The target was a ribonuclease H-like protein from Marmota flaviventris, possibly a single domain of it.

Target sequence: MLDIIQGTRLDLTDIPLTIRDADLYTDGSSYVRDGIRYAGAAVVTGQKEVIWSQALPRGSSAQKAEIIAVTQALRWAKGKRVNIYTDSNYAFATAHVHGQIYKQRGLLTSDGKTIKNKQEILELLEAIWLPDKLAIIHWPGHRKDDSPQTQGNNLADQTARKIAL

Starting nanobody, numbered sequentially along the chain: QVQLQESGGGLVQAGGSLRLSCAASGSISRFFWTGWYRQAPGKQRELLASIFSSGTKLYADSVKDRFTISRDNAKNTVYLQINSLKPEDTAVYYCNSLEMRGGRILGDYWGQGTQVTVSS

Computed backbone of the complex, before any changes:
Amino acid sequence: MLDIIQGTRLDLTDIPLTIRDADLYTDGSSYVRDGIRYAGAAVVTGQKEVIWSQALPRGSSAQKAEIIAVTQALRWAKGKRVNIYTDSNYAFATAHVHGQIYKQRGLLTSDGKTIKNKQEILELLEAIWLPDKLAIIHWPGHRKDDSPQTQGNNLADQTARKIAL
Amino acid sequence: QVQLQESGGGLVQAGGSLRLSCAASGSISRFFWTGWYRQAPGKQRELLASIFSSGTKLYADSVKDRFTISRDNAKNTVYLQINSLKPEDTAVYYCNSLEMRGGRILGDYWGQGTQVTVSS
């Protein structure tokens, strides 16, 4: 009975892995230009390679874009040991805490109370299982230092903003 | 089973400050996440601030310039410093701590709340 639930991955952490195959940086962007809301999402590597980017439907929120970017990083990392960096408080807290709270309360599977970005959160929680080892780390945005994390976060931001059109 | 107890609430004039405490009956190093909420009469419970095991702190936009979350592992206590208080901050304040493993909630602990009342 309880053994069905033991499929939960035990190595999810918010502390960077020392032994890993890649560092990934994610960002989502949503902004208004000439009365139109553009949105985009991107995933880049620590070697400054854009491994995924996409324009999202017009009107998409920044929060939706941020969740999608993390989900795509997880999908790319299938079978890998990875650190995934985000500057999104929303995506970070959803992946680690609030997604599990919603799941525990049945808010992701029933026609009860509707939560914001329900489909995107469902996909995120499914994708979390794809990497072999996983850290999802919050890195504050808009930093000016020369660290690899800041460089990766800035590139993800630039890419997400550009692809949004 | 871990018990959480909030304290530090009370009556304060607008512009004042309080430090709320969330004391745990055991080691807080076992918690992945602790959040401070408030609930005013007739309103929904609102997450204000949280602290992760990594030390990462997140704040609601409504309070990010006035509230500070911190923790003291030696005292097994998480604090919420609430400054520049307004009558709109009047509410019962709750702490919630989660014990998590692999993204799964193993323990979900709430305190009983502490009342904060801000007068003009």

All structures and binding effects here were computed, and none of these binders was made or measured.

## Step 1: F32Y+G103S

The starting binder received F32Y+G103S, and the predicted outcome was a large improvement in binding. In CDR1, F32 had rested against target D14, H96 and V97. Tyrosine kept that packing and added hydrogen bonds to target D14 and H96, although binder S54 lost its bond to D14. In CDR3, position 103 traded a backbone hydrogen bond to target Q100 for bonds to the backbone of target R9. A hydroxyl-bearing ring plausibly suited the partly polar site around position 32, but neither substitution was isolated. This variant became the incumbent.

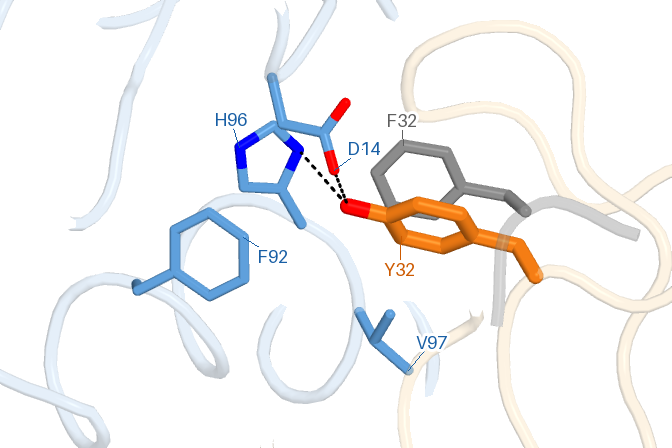
F32Y is shown with the old side chain in gray, the new one in orange, and target D14, F92, H96 and V97 in blue. The close-ups each come from a single predicted structure, whose polar contacts are dashed; the text follows the consensus of the predictions, so the two can differ.

## Step 2: Y32L+I105F

The Y32L+I105F variant was expected to bind far more weakly than the incumbent. It could not be placed reliably on the target, so its contacts were unknown. Leucine lacked the ring and hydroxyl that Y32 had presented to target D14 and H96, while phenylalanine added bulk to CDR3 where I105 had met target Q100 and I101. Either could have been responsible, and both were dropped.

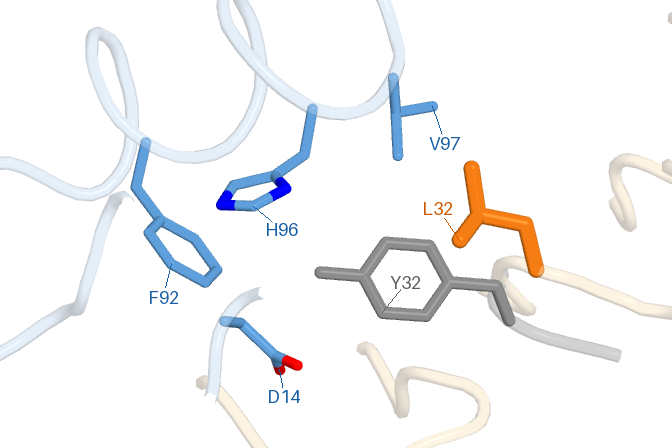
Y32L is shown with target D14, F92, H96 and V97.

## Step 3: L58I+S103G

With L58I+S103G in place, predicted binding was much weaker than for the incumbent. In CDR2, L58 had touched target N89 and A93, whereas isoleucine reached only N89. Glycine gave up the bonds to target R9 and returned to a backbone bond with target Q100. Binder Y32 also lost its hydrogen bond to target D14, and CDR3 lost packing on target T8 and L10. The cost appeared spread over several loops, and the incumbent stayed.

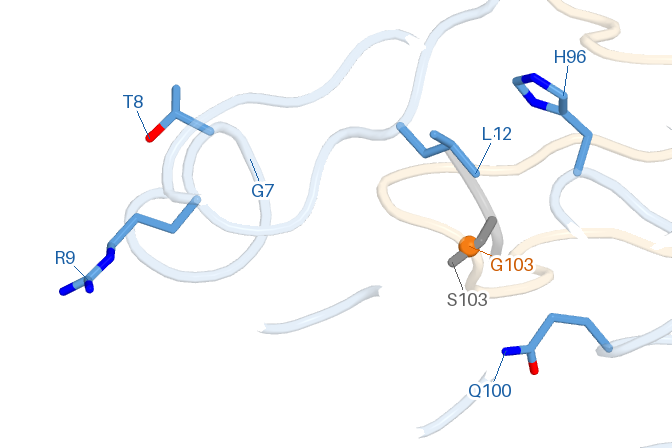
S103G is shown near target T8, R9, H96 and Q100.

## Step 4: K57T+L58V

K57T+L58V, applied to CDR2, yielded a much tighter predicted binder. K57 had only grazed target N89, but T57 formed a backbone hydrogen bond to it. V58 stayed against N89 and exchanged target A93 for H98. Elsewhere, binder S50 gained a hydrogen bond to target H98, T56 met target F92, and framework D61 formed a salt bridge with target K116. Together, the shorter side chains may have let this stretch settle closer to the target. Both were carried forward.

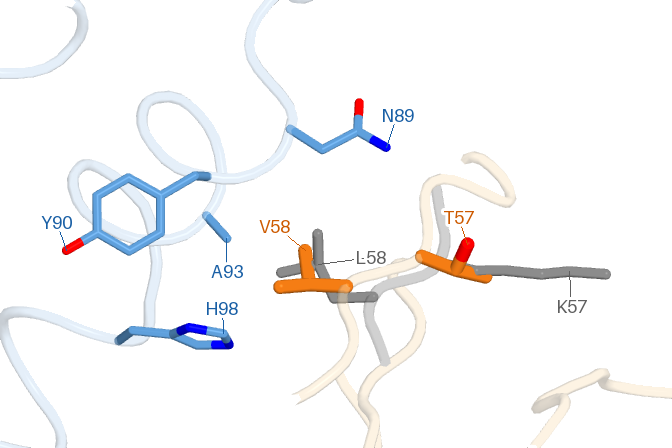
K57T+L58V is shown with target N89, Y90, A93 and H98.

## Step 5: N96D+R101P

N96D+R101P was introduced into CDR3, and computed binding declined steeply. Binder N96 had hydrogen-bonded to target R105, yet aspartate found no stable contact despite its complementary charge. Proline at 101 lay against target L12, where arginine had met L10. The binder shifted, breaking the bonds from Y32 to target D14 and from W33 to target H98. Proline's restricted backbone may have reshaped the loop, though its effect was not isolated. The pair was discarded.

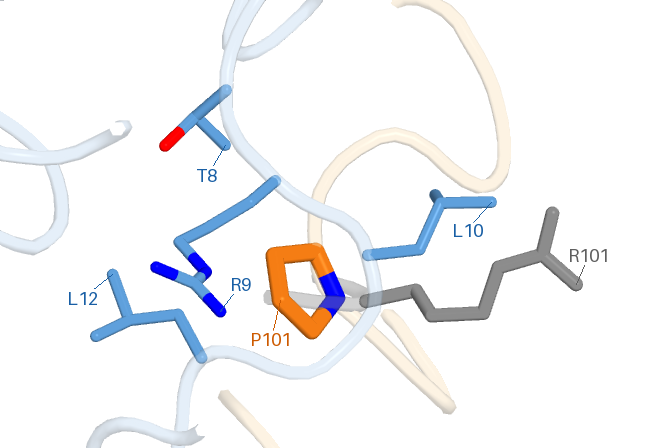
R101P is shown beside target T8, R9, L10 and L12.

## Step 6: W33F+L98M

Compared with the incumbent, W33F+L98M was expected to bind much more weakly. No dependable complex emerged. In CDR1, W33 had covered target V97, H98 and I101 and hydrogen-bonded to H98, while L98 in CDR3 had also touched target I101. Phenylalanine offered a smaller ring without the indole NH, a plausible loss, although the more flexible methionine could have contributed. Neither was kept.

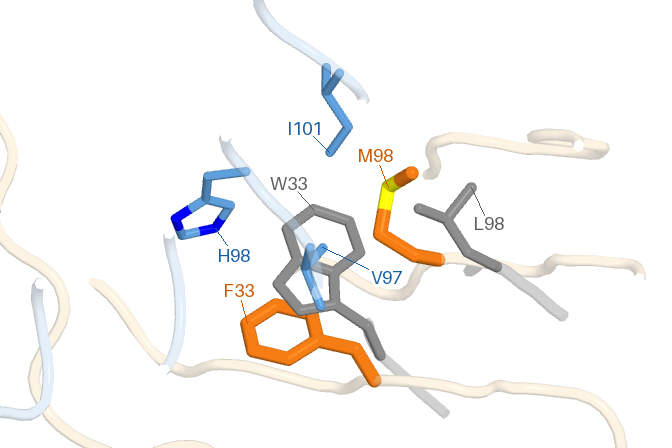
W33F+L98M is shown with target V97, H98 and I101.

## Step 7: F52W+S103D

With F52W+S103D, modelled binding fell far below the incumbent's. The variant's position on the target was uncertain, leaving only the old contacts as a guide. In CDR2, F52 had sat against target F92, A93 and V97, a nonpolar patch that tryptophan might have crowded. Aspartate brought a charge to where S103 had bonded to the backbone of target R9, possibly at a desolvation cost. The incumbent was retained.

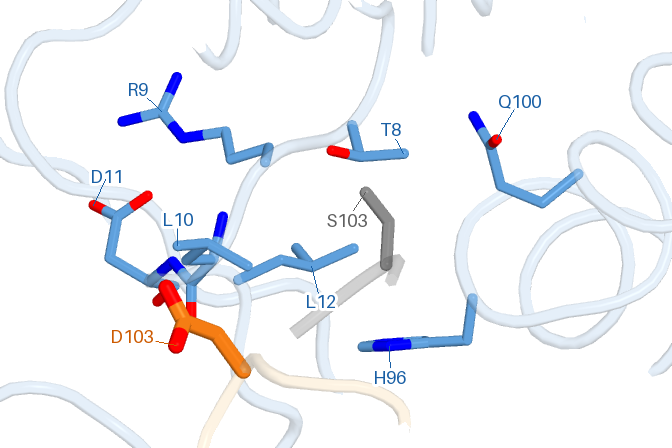
S103D is shown with the variant laid onto the earlier design's pose, near target R9, D11 and Q100.

## Step 8: Y32F+R104A

Y32F+R104A yielded a looser predicted binder. F32 still lay against target D14, H96 and V97 but had no hydroxyl to bond with D14. In CDR3, alanine kept contact with target T8 while losing arginine's hydrogen bond to it and its reach to target L10. Target R105 also lost its hydrogen bond with binder N96 and its salt bridge with binder D108. The missing polar interactions probably explained the decline, and the variant was set aside.

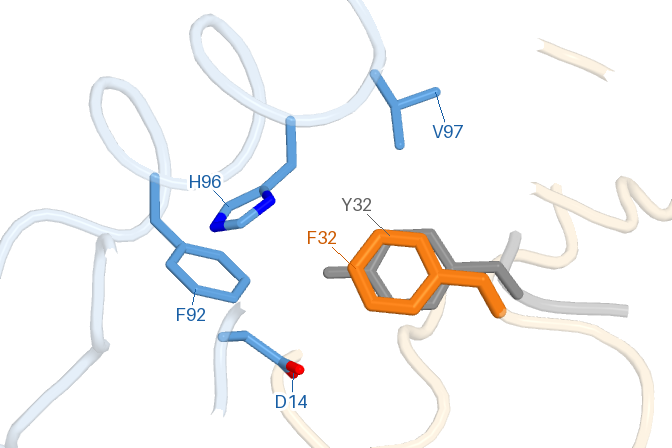
Y32F is shown against target D14, F92, H96 and V97.

## Step 9: F52Y+G102A

The next change was F52Y+G102A, and the predicted outcome was a large decline. No trustworthy binding arrangement was found. Tyrosine added a hydroxyl to the ring that had faced nonpolar target F92, A93 and V97, where it may have lacked a partner. G102 in CDR3 had only brushed target R9, L10 and L12, so any role for it more likely lay in loop shape or clearance. Both substitutions were dropped.

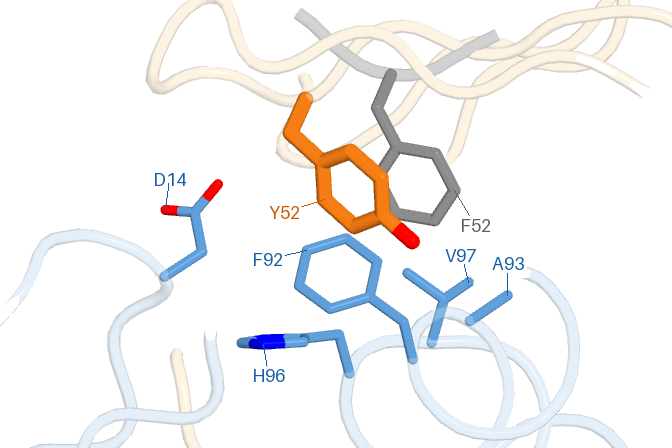
F52Y is shown with target D14, F92, A93, H96 and V97.

## Step 10: F52M+I105Y

The F52M+I105Y variant was expected to hold the target far less tightly than the incumbent. Methionine kept target F92 but left A93 and V97 for D14 and H96. Y105 leaned on target Q104, which isoleucine had scarcely reached. The binder moved, and target D14 and H98 bonded to binder S54 and Y37 in place of Y32 and W33. These replacement contacts apparently did not compensate, and the incumbent stood.

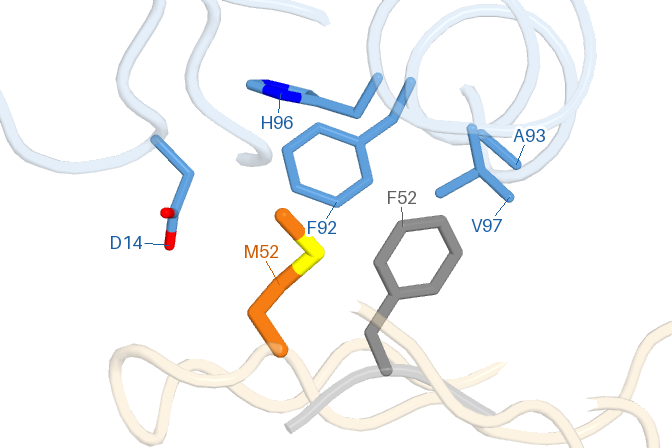
F52M is shown among target D14, F92, A93, H96 and V97.

## Step 11: V58N+R104S

With V58N+R104S in place, computed binding was much weaker. The complex was too uncertain to read new contacts from. V58 had provided a nonpolar surface against target N89 and H98, which asparagine would probably have matched poorly. Serine was likely too short to span target T8 and L10 as R104 had. The effects could not be separated, and neither substitution was kept.

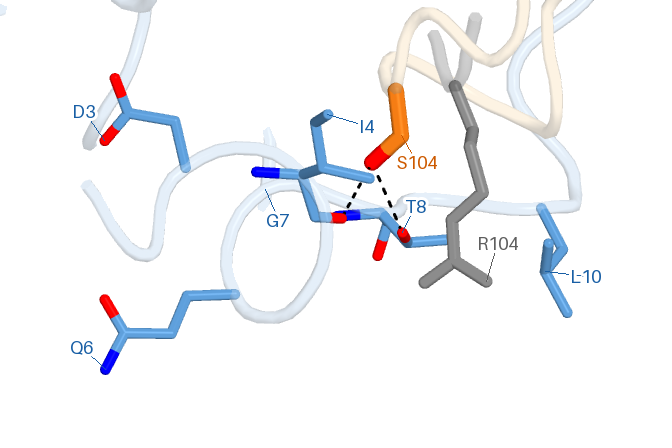
R104S is shown near target D3, Q6, T8 and L10.

## Step 12: Y32L+F52A

Y32L+F52A, applied to the incumbent, gave a far looser predicted binder. It had no well-defined placement on the target. The pair removed aromatic rings that had converged on target V97, with Y32 also covering target D14 and H96, and F52 covering target F92 and A93. Smaller aliphatic side chains presumably left this surface underfilled. The variant was discarded.

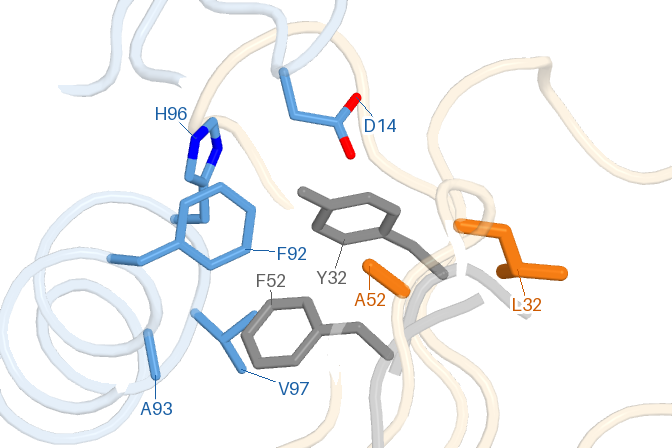
Y32L+F52A is shown with target D14, F92, A93, H96 and V97.

## Step 13: F52W+R101I

The binder was given F52W+R101I, and predicted binding dropped sharply. Contacts at the substituted positions did not explain this: W52 still met target F92, A93 and V97, and I101 still met target L10. However, binder W33 and S50 lost their hydrogen bonds to target H98, and framework Y37 lost its bond to target R105. The larger ring may have disturbed its neighbours, though R101I could not be excluded. The incumbent remained.

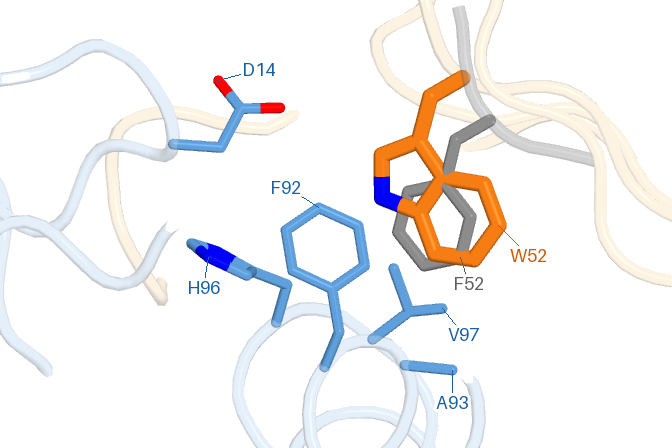
F52W is shown beside target D14, F92, A93, H96 and V97.

## Step 14: Y32F+R101E

Y32F+R101E was expected to bind much more weakly than the incumbent. F32 again kept its packing but lost the bond to target D14, and E101 still touched target L10. Target H98 lost its bonds to binder W33 and S50 and its contact with V58. The decline exceeded that of step 8, which shared Y32F, suggesting that charge reversal at 101 was more costly than R104A in this background. The pair was not carried forward.

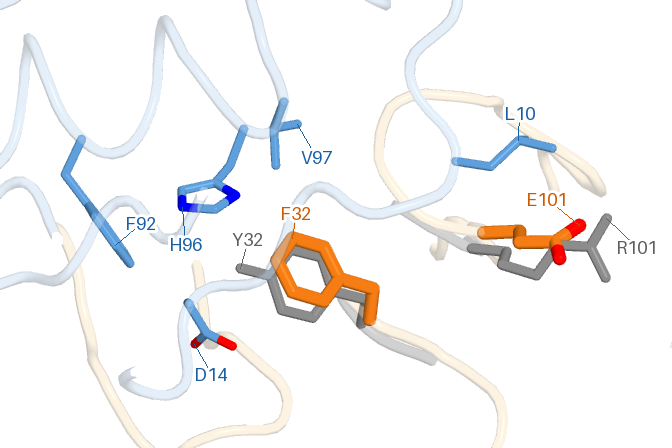
Y32F+R101E is shown with target L10, D14, F92, H96 and V97.

## Step 15: W33Y+S103G

With W33Y+S103G, modelled binding was far weaker than for the incumbent. Tyrosine retained only target V97, losing tryptophan's hold on target H98 and I101. Glycine lost the bonds to target R9 and merely skimmed target L10 and D11. The binder changed position, and Y32 lost its bond to target D14. As in step 6, the result fitted a need for the full indole at 33 without proving it. The incumbent was unchanged.

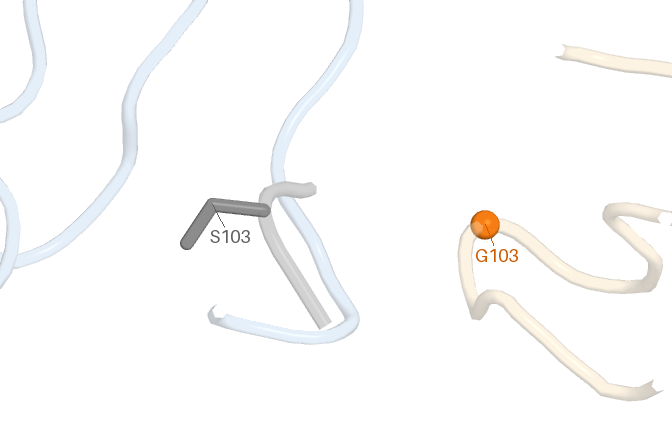
S103G is shown with the old binder laid onto the new pose, and no target residue close enough to be drawn.

## Step 16: S50N+F52M

S50N+F52M, both in CDR2, yielded a binder predicted to be roughly equivalent to the incumbent. N50 lost serine's hydrogen bond to target H98 and hardly reached target F92, while M52 met target D14, F92 and H96. As the binder shifted, Y32 left target D14 and H96, but Y37 bonded to and lay against target H98, and W33 gained target A93. These exchanges seemed to balance, so methionine at 52 was tolerated with a different partner than in step 10. With no clear gain, the incumbent stayed.

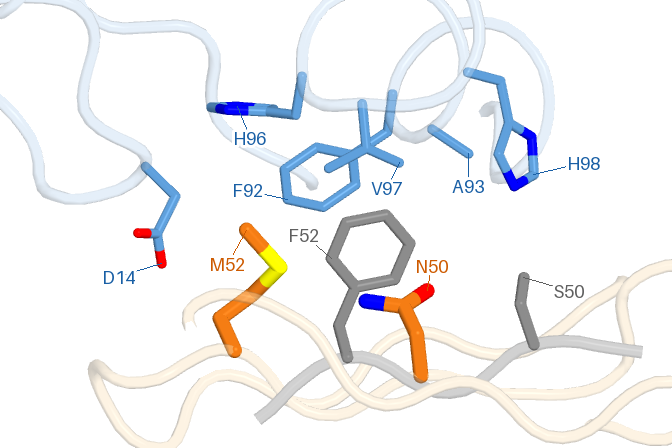
S50N+F52M is shown with target D14, F92, H96, V97 and H98.

## Step 17: V58F+S103G

V58F+S103G was introduced, and the predicted outcome was an improvement. F58 kept target H98 and exchanged N89 for Y90, placing its ring among other aromatic side chains. G103 made backbone-to-backbone hydrogen bonds with target T8 and R9, so this pairing did not require serine. In the framework, K43 gained a salt bridge with target D111, and Q44 and R45 gained backbone bonds to target S110 and R105, respectively. These gains apparently outweighed the lost bonds from binder Y37 and N96 to target R105 and the lost packing of Y32 on target H96.

Because S103G had accompanied declines in steps 3 and 15, its effect could not be read apart from its partner's. Both substitutions entered the incumbent.

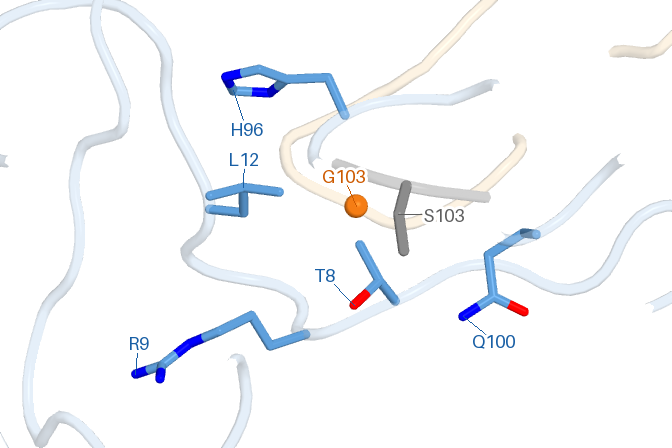
S103G is shown with target T8, R9, L12, H96 and Q100.

## Step 18: S50T+G102P

The S50T+G102P variant was expected to bind far more weakly than the new incumbent. Threonine preserved the hydrogen bond to target H98 and added packing there. Proline, like glycine before it, made only glancing contact near target L10 and L12. However, neighbouring G103 lost its backbone bonds to target T8 and R9, and binder L98 left target I5. This pointed to proline distorting CDR3, although it was not tried alone. The pair was dropped.

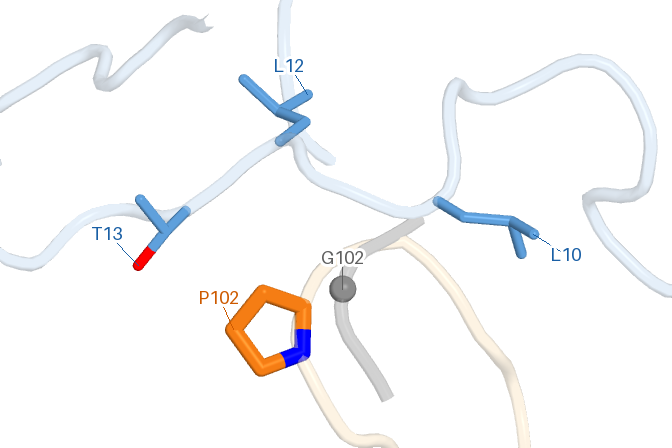
G102P is shown beside target L10, L12 and T13.

## The final design and what the target favored

The best design came from step 17 and was predicted to bind far better than the start. It carried F32Y+K57T+L58F, position 103 having returned to glycine.

Final sequence: QVQLQESGGGLVQAGGSLRLSCAASGSISRFYWTGWYRQAPGKQRELLASIFSSGTTFYADSVKDRFTISRDNAKNTVYLQINSLKPEDTAVYYCNSLEMRGGRILGDYWGQGTQVTVSS

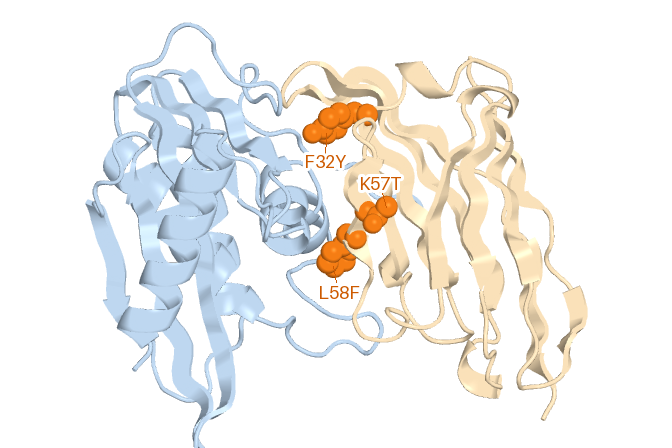
The whole final complex is shown with the target in pale blue, the binder in pale orange, and side chains that differ from the start as orange spheres.

The predictions favored an aromatic core against the target's largely helical stretch from N89 to I101. Binder Y32 supplied a ring for target V97 and hydrogen bonds to D14 and H96. W33 covered target V97, H98 and I101 and, like the small polar S50, bonded to H98. F52 suited the nonpolar patch at target F92 and A93. Nearby, the favored combination was T57, its backbone bonded to target N89, and a hydrophobic residue at 58 that reached target H98.

Around that core, the predictions favored a CDR3 able to pair its backbone with target T8 and R9, with glycine at 102, glycine or serine at 103, and the arginines at 101 and 104 retained. Framework K43, R45 and D61 supplied charges complementary to target D111, D3 and K116, respectively.

Substitutions always came in pairs, so the things to avoid remained inferences. The predictions disfavored replacing binder Y32 or W33, putting tryptophan, tyrosine or alanine at 52, and introducing proline or acidic residues at the CDR3 positions tried. Methionine at 52 at best broke even, in a shifted arrangement.